The starting nanobody sat against its target, a rhodanese domain-containing protein from Deferribacterales, mainly through CDR3, which lay across two helices and the C-terminal tail. Every structure and binding verdict here came from computation, and none from experiment.

Target: MSCEPGQVLNADGGGRRNSSIISAADFVKLQPETIQVIDIRTKNDFSKDGLKGAVNIFLHDIVNEADKIDKSRPVYVYCANGSKGSIAVMVLRDLGFEVYNIDGGLNAFKEAGII

Starting nanobody: QVQLVESGGGPVEAGGSLRLSCAASGRIPSDFSLAWFRQAPGKEREFLSVLNVDDGRTSIADSVKGRFTMSRDPAKITVYLQMNGLKPEDTAVYYCAARRQIGPKLTRKAEYYGDWGQGTQVTVSS

Folding the sequences together gives this model.
Amino acid sequence: MSCEPGQVLNADGGGRRNSSIISAADFVKLQPETIQVIDIRTKNDFSKDGLKGAVNIFLHDIVNEADKIDKSRPVYVYCANGSKGSIAVMVLRDLGFEVYNIDGGLNAFKEAGII
Amino acid sequence: QVQLVESGGGPVEAGGSLRLSCAASGRIPSDFSLAWFRQAPGKEREFLSVLNVDDGRTSIADSVKGRFTMSRDPAKITVYLQMNGLKPEDTAVYYCAARRQIGPKLTRKAEYYGDWGQGTQVTVSS
Repeated sequence: MSCEPGQVLNADGGGRRNSSIISAADFVKLQPETIQVIDIRTKNDFSKDGLKGAVNIFLHDIVNEADKIDKSRPVYVYCANGSKGSIAVMVLRDLGFEVYNIDGGLNAFKEAGII
Repeated sequence: QVQLVESGGGPVEAGGSLRLSCAASGRIPSDFSLAWFRQAPGKEREFLSVLNVDDGRTSIADSVKGRFTMSRDPAKITVYLQMNGLKPEDTAVYYCAARRQIGPKLTRKAEYYGDWGQGTQVTVSS
């Protein structure tokens, strides 16, 4: 098994960081019954424009509320612009979850004309 | 997974009309949209129109507004593209595409559509 070295700034960068990110376009094609979606923003933000079917768990509470998350299905997290989702990925991976950050967060969906 | 079958393409003289159909079948999700795109040789795929099958909302590209109209059969999952005043520039393969809605807006970006038909050729002669 071999991997090319890479950085998160490289499109073909390190496999570990690339495997933790999903594009917004690929995310919308997933079957909803096979995944879990977590909005890591505040409750107020979620109530304004949270995605259909998402569960809101504020980033700061994610360890304390991890028992709400099913370990048997992949977890997809998002925030406003994708920047804080990488933290949620790191934390949830340490707890044993398969987890991905939606690249660009809600801003990607806004730019796509979805929300 | 949604299966899409386009029909109604073919040769047509400039100034003429065609009506394309797209029949959707298979696992149909709730809150579902069907769109028409076209692709001429050597060009990028171009958005034409989209319709939400559940609520009837539509959006149409400015480039074909006034000539093309999208509609649906309310009794079945079939959408139509009525094309009037056809020009040689309309020559392309016309595709039907499907997307599950996760937000209220009707995206025009092809990369967000997960299911595609095989396409139907429209050839407009001068």

Numbering is sequential along each chain, with no antibody scheme. The nanobody's Ile102 and Tyr112 covered a hydrophobic patch around target Val28 and Ile114, its Lys105 and Thr107 hydrogen-bonded to the backbone of the tail, and its Asp31 in CDR1 formed a salt bridge with target Lys52. Each mutant was made from the best design so far, the incumbent, and compared with it. Substitutions always refer to the nanobody.

The first mutant combined p.Lys109Tyr and p.Gly114Asp in CDR3. Lys109 had rested on target Ala112 and hydrogen-bonded to the backbone of target Glu111, while Gly114 grazed target Lys29. The predicted result for binding was a large loss, with no reliable placement on the target. Losing an amine at a helix end or a glycine's flexibility could each have been responsible.

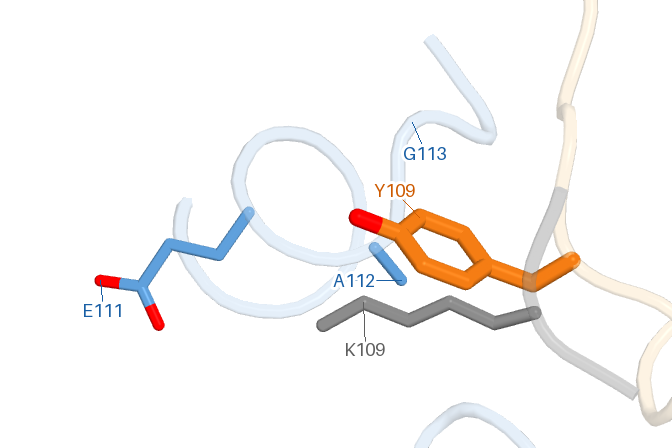
p.Lys109Tyr beside target Glu111, Ala112 and Gly113, with old side chains gray, new ones orange and target residues blue in the close-ups. Throughout, dashed lines are the polar contacts of just the one model drawn; the discussion ignores those that don't recur across predictions.

Next came p.Asn52Arg in CDR2, where the asparagine had made no persistent target contact. For predicted binding, this was detrimental. The arginine made none either, but the nanobody's Asp31 lost its salt bridge and its Pro104 left target Ile115, suggesting an indirect effect on the loops.

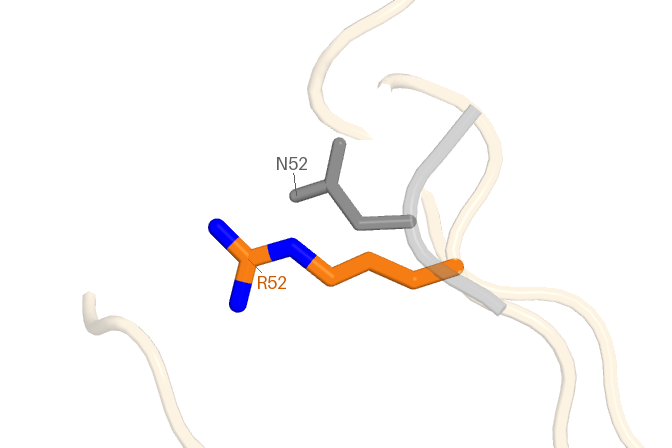
p.Asn52Arg, with no target residue near enough to draw.

The CDR3 pair p.Glu111Tyr and p.Tyr113Leu replaced a glutamate that lay against target Ala25, its backbone hydrogen-bonded to target Lys29, and a tyrosine that brushed the same lysine. The incumbent was predicted to remain much the better binder. The mutant's position was uncertain; removing an acid near that lysine may have mattered, though neither change was isolated.

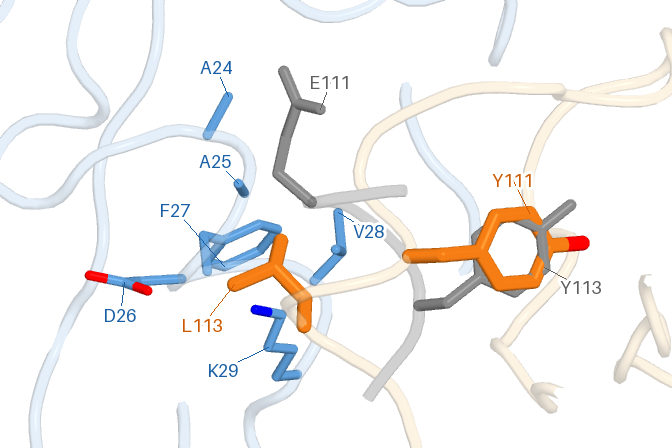
p.Glu111Tyr and p.Tyr113Leu overlaid on the earlier pose, with target residues Ala24 through Lys29.

Then there was p.Lys109Thr, which on its own removed the lysine that reached target Glu111 and Ala112. It hurt predicted binding. Threonine only skimmed Ala112, and the nanobody's Pro104 contact disappeared, although its Arg100 gained a hydrogen bond to the backbone of target Leu30. Threonine was probably too short to reach the carbonyls exposed at the helix end.

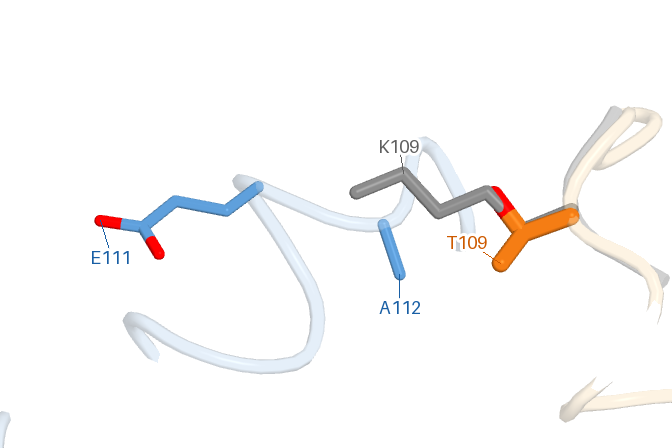
p.Lys109Thr beside target Glu111 and Ala112.

In CDR3, p.Tyr112Arg replaced the ring that lay over target Ala24, Ala25, Val28, Ala112 and Ile114. The modelled complex appeared far less stable than the incumbent's, and no dependable pose emerged. A flexible, charged side chain was presumably a poor substitute for a flat ring on so nonpolar a surface.

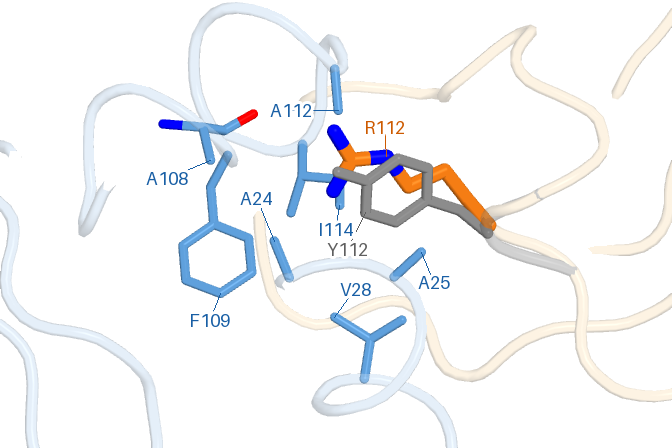
p.Tyr112Arg overlaid on the earlier pose, among target Ala24, Ala25, Val28, Ala108, Phe109, Ala112 and Ile114.

Another CDR3 mutant joined p.Arg100Leu to p.Ile102Ser. Arg100 had leaned on target Pro32, and Ile102 on target Val28, Phe109 and Ile114. Computed binding showed a large loss, and the nanobody could not be placed with confidence. Serine would leave that hydrophobic patch poorly covered, a plausible cause, although the leucine's share was unknown.

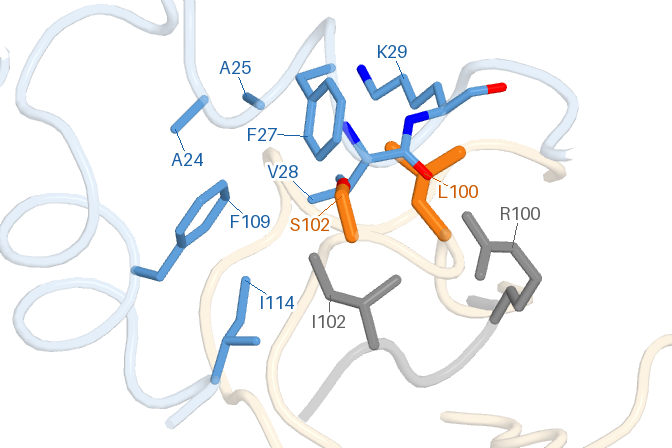
p.Ile102Ser and p.Arg100Leu overlaid on the earlier pose, near target Phe27, Val28, Lys29, Phe109 and Ile114.

With p.Tyr112Leu and p.Gly114Ile, aliphatic residues replaced the tyrosine spanning both target helices and the glycine near target Lys29. For predicted binding, the pair was strongly detrimental, leaving no trustworthy pose. Hydrophobicity alone may not have replaced the ring's shape, or the branched isoleucine may have strained the loop.

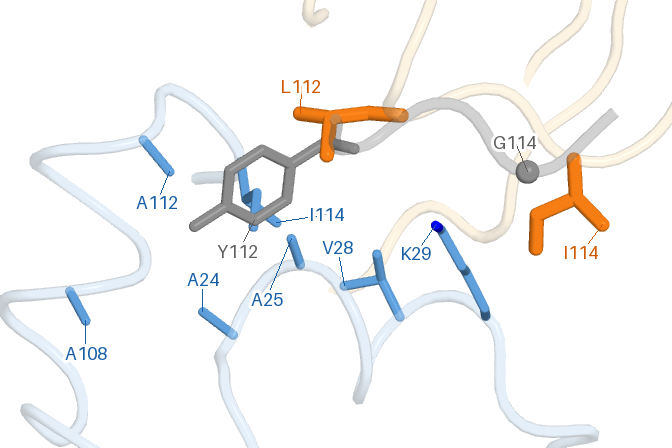
p.Tyr112Leu and p.Gly114Ile near target Ala24, Ala25, Val28, Lys29, Ala112 and Ile114.

The substitutions p.Gly103Trp and p.Lys105Ile changed the stretch of CDR3 facing the target's tail. Gly103 had lightly met target Ile114 and Ile115; Lys105 had run along target Gly113 to Ile115, pairing backbones with Ile114. The incumbent was expected to bind far better. The mutant found no settled position, perhaps because added bulk disturbed that close backbone approach.

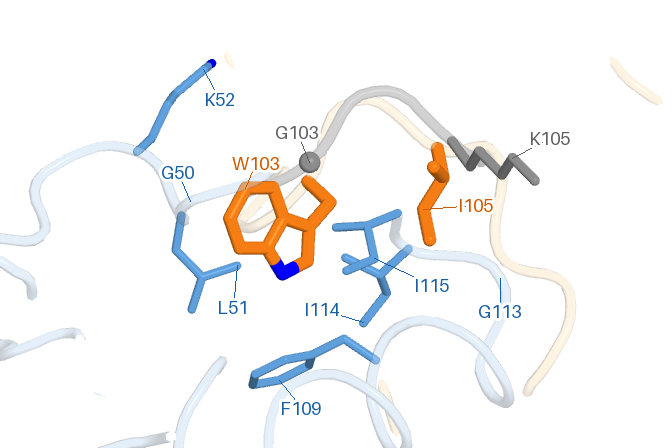
p.Gly103Trp and p.Lys105Ile overlaid on the earlier pose, near target Leu51, Lys52, Phe109 and Gly113 through Ile115.

Next were p.Arg100Lys and p.Tyr112Phe, at the arginine beside target Pro32 and the tyrosine over target Val28. Together they badly hurt predicted binding, and the pose became unreliable. Charge and aromaticity were both preserved, so the contacts offered little explanation. The missing hydroxyl or guanidinium might have mattered, but they were not separated.

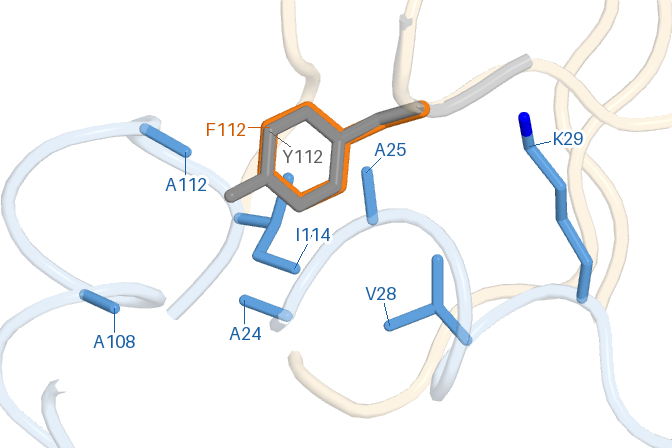
p.Tyr112Phe near target Ala24, Ala25, Val28, Lys29, Ala112 and Ile114.

The following mutant carried p.Arg27His in CDR1 and p.Leu106Gln in CDR3. Arg27 had no lasting target contact, and Leu106 just reached target Gly113. The modelled complex appeared less stable than the incumbent's. The new residues were similarly peripheral, yet the nanobody's Asp31 salt bridge and Pro104 contact vanished, hinting at a shift in the loops.

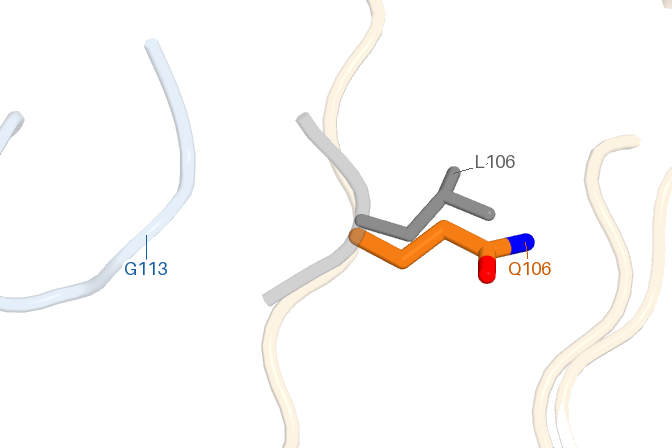
p.Leu106Gln beside target Gly113.

The pair p.Tyr112Asn and p.Gly114Arg again changed the tyrosine on the hydrophobic patch and the glycine near target Lys29. The computed result was a large loss of binding, without a credible pose. Asparagine would cover little of the patch, and arginine could have repelled the lysine; either might have sufficed.

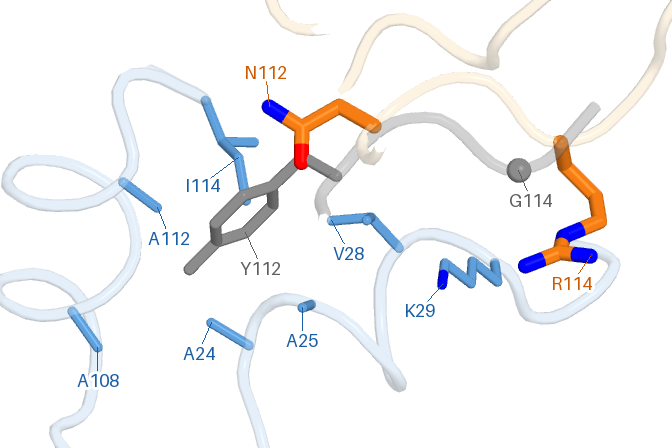
p.Tyr112Asn and p.Gly114Arg near target Ala24, Ala25, Val28, Lys29, Ala112 and Ile114.

In CDR3, p.Thr107Gln altered a residue that hydrogen-bonded to the backbone of target Ala112 and Gly113 and rested against target Ile114. For predicted binding, it was severely detrimental, and the placement became doubtful. Threonine holds its hydroxyl close to the main chain, and the longer glutamine probably could not reproduce that geometry.

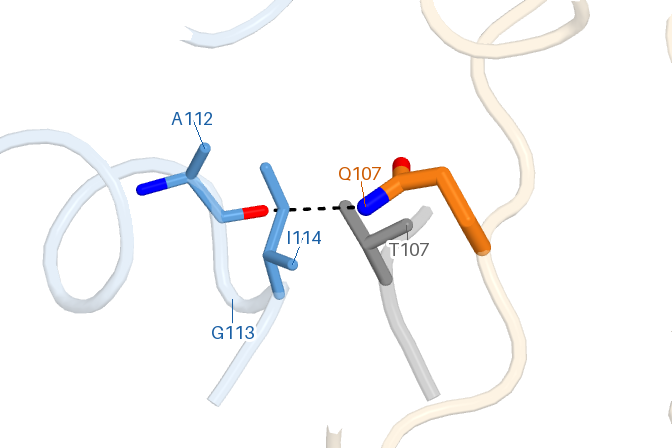
p.Thr107Gln beside target Ala112, Gly113 and Ile114.

The substitution p.Arg99Leu, near the start of CDR3, replaced an arginine that only grazed target Ile114. The mutant was predicted to outperform the incumbent by a wide margin, and it took over. Leucine itself merely brushed target Val28, but the nanobody's Arg27 gained a salt bridge with target Glu33, its Arg100 a hydrogen bond to the backbone of target Leu30, and its Ile102 a contact with target Leu51. Removing a charge beside the hydrophobic patch may have let the loops seat better.

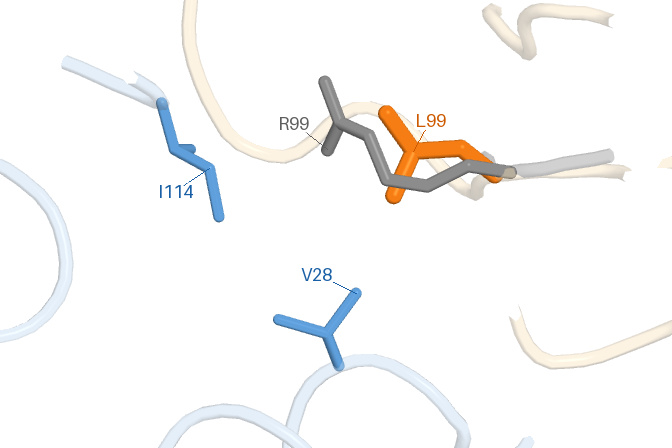
p.Arg99Leu beside target Val28 and Ile114.

On that Leu99 background came p.Asp31Pro, at the CDR1 aspartate paired with target Lys52. It hurt predicted binding. Proline made no consistent contact, and the nanobody's Ile102 lost target Leu51. The salt bridge had probably secured this edge of the interface, although proline could also have reshaped the loop.

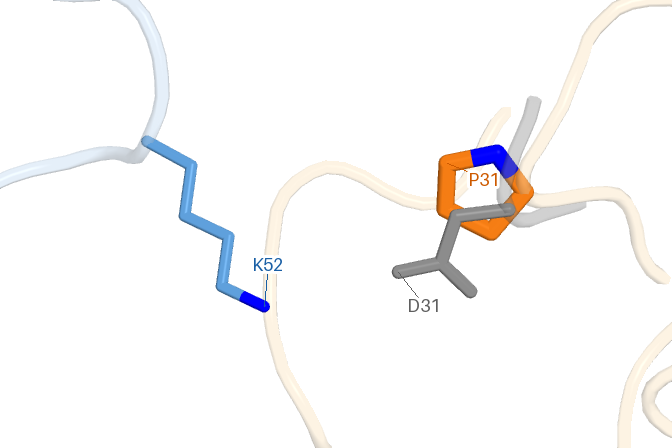
p.Asp31Pro beside target Lys52.

With p.Tyr113Phe, the CDR3 tyrosine that skimmed target Lys29 lost its hydroxyl. The modelled complex appeared about as stable as the incumbent's, and the substitution was not kept. Phenylalanine made the same glancing contact, so the hydroxyl seemed dispensable.

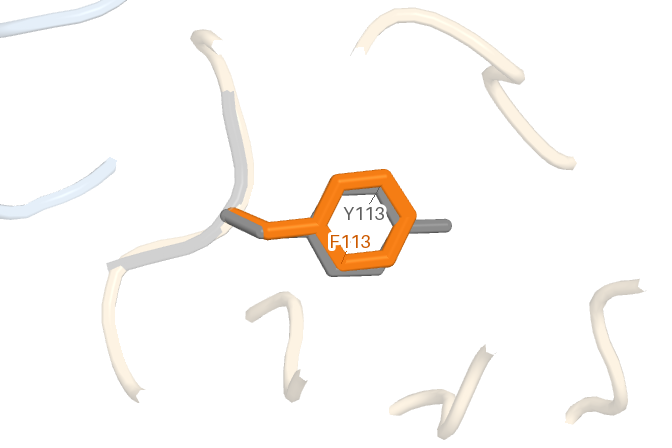
p.Tyr113Phe, with no target residue close enough to show.

The next mutant paired p.Val53Trp in CDR2 with p.Arg100Ile. Val53 had no stable target contact, whereas Arg100 by now hydrogen-bonded to the backbone of target Phe27, Val28 and Leu30 and leaned on target Pro32. The predicted result was a gain in binding, and this became the incumbent. Trp53 made no regular contact, while Ile100 nestled against target Lys29 and Pro32. Nonpolar contact may have offset the lost hydrogen bonds, but an indirect contribution from the tryptophan could not be excluded.

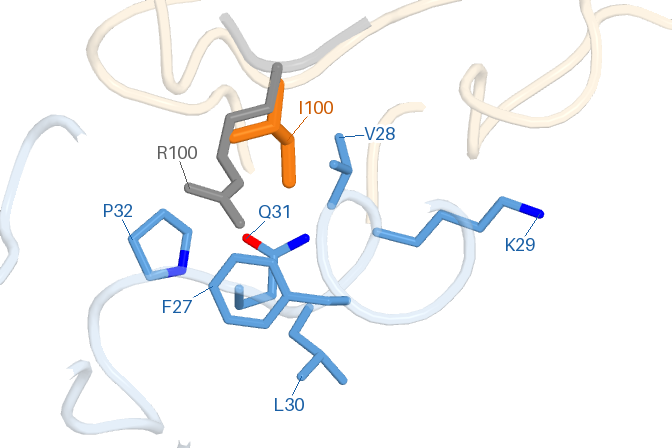
p.Arg100Ile beside target residues Phe27 through Pro32.

Then p.Leu106Ala and p.Tyr113Trp changed two CDR3 residues with only marginal contacts, to target Gly113 and Lys29 respectively. For predicted binding, the combination was highly detrimental, with no convincing pose. Such light contacts did not explain the loss; one or both residues may have supported the loop's own fold.

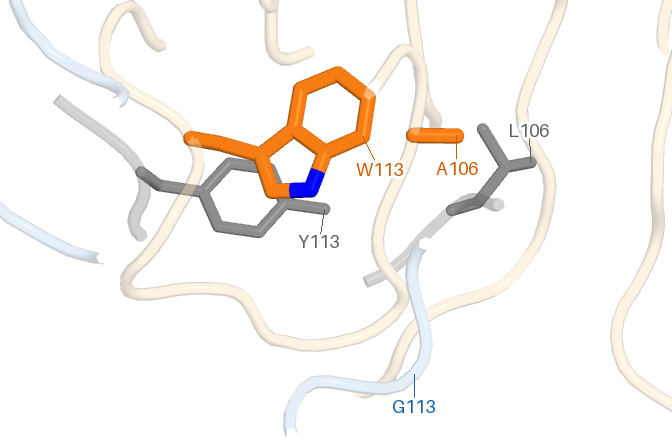
p.Leu106Ala and p.Tyr113Trp, with target Gly113.

The substitution p.Lys105Leu replaced the lysine lying along target Gly113, Ile114 and Ile115. The incumbent was predicted to remain by far the stronger binder, and the mutant had no well-defined position. Leucine could in principle have kept the backbone hydrogen bond, so the side chain evidently mattered. As with the earlier isoleucine, branching may have fitted poorly, or the charge may have been needed near the target's C-terminus.

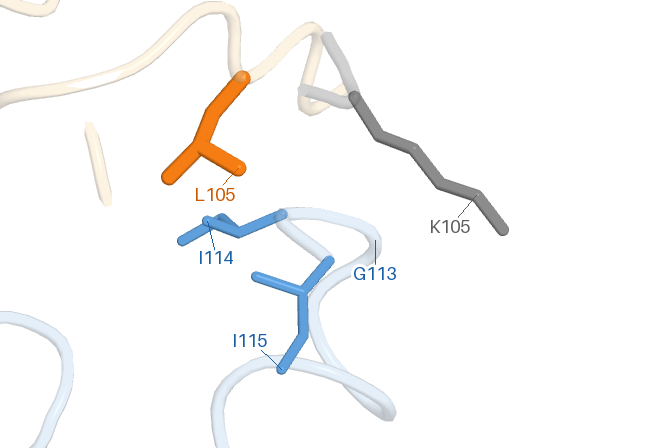
p.Lys105Leu overlaid on the earlier pose, beside target Gly113, Ile114 and Ile115.

The best design overall carried p.Val53Trp, p.Arg99Leu and p.Arg100Ile. It was predicted to bind far better than the start, with a confidently modelled interface.

Final nanobody: QVQLVESGGGPVEAGGSLRLSCAASGRIPSDFSLAWFRQAPGKEREFLSVLNWDDGRTSIADSVKGRFTMSRDPAKITVYLQMNGLKPEDTAVYYCAALIQIGPKLTRKAEYYGDWGQGTQVTVSS

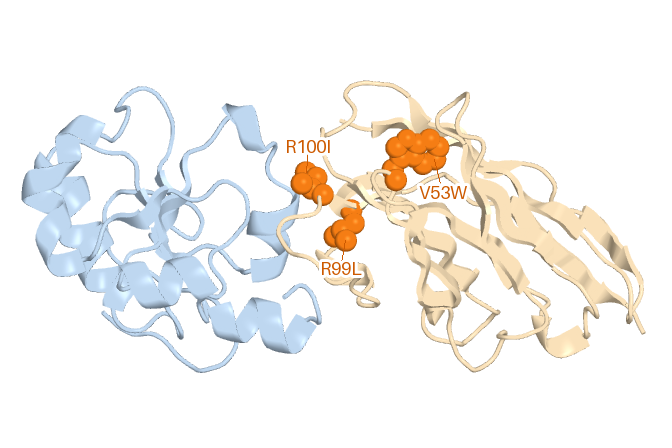
The whole final complex, with the target pale blue, the nanobody pale orange and side chains that differ from the start as orange spheres.

For this target, the predictions favored covering the patch around its Val28, Phe109 and Ile114 with hydrophobic side chains, supplied by the nanobody's Ile102 and Tyr112. Along the target's tail and adjoining helix end, they favored the nanobody's long Lys105 and Lys109 and its compact, hydrogen-bonding Thr107. They also favored an acid at nanobody position 31 for target Lys52, and leucine over arginine at position 99, which brought the nanobody's Arg27 into a salt bridge with target Glu33. Isoleucine at nanobody position 100 suited target Lys29 and Pro32, though it was only tested alongside Trp53.

The predictions argued against a charge in place of the nanobody's Tyr112, a branched hydrophobe at 105, a longer polar residue at 107 and a short one at 109. Every mutant that replaced its Tyr112 or Gly114 fared badly, although the glycine was never changed alone. Even nanobody positions with little or no target contact, such as Asn52, could not be assumed free to vary.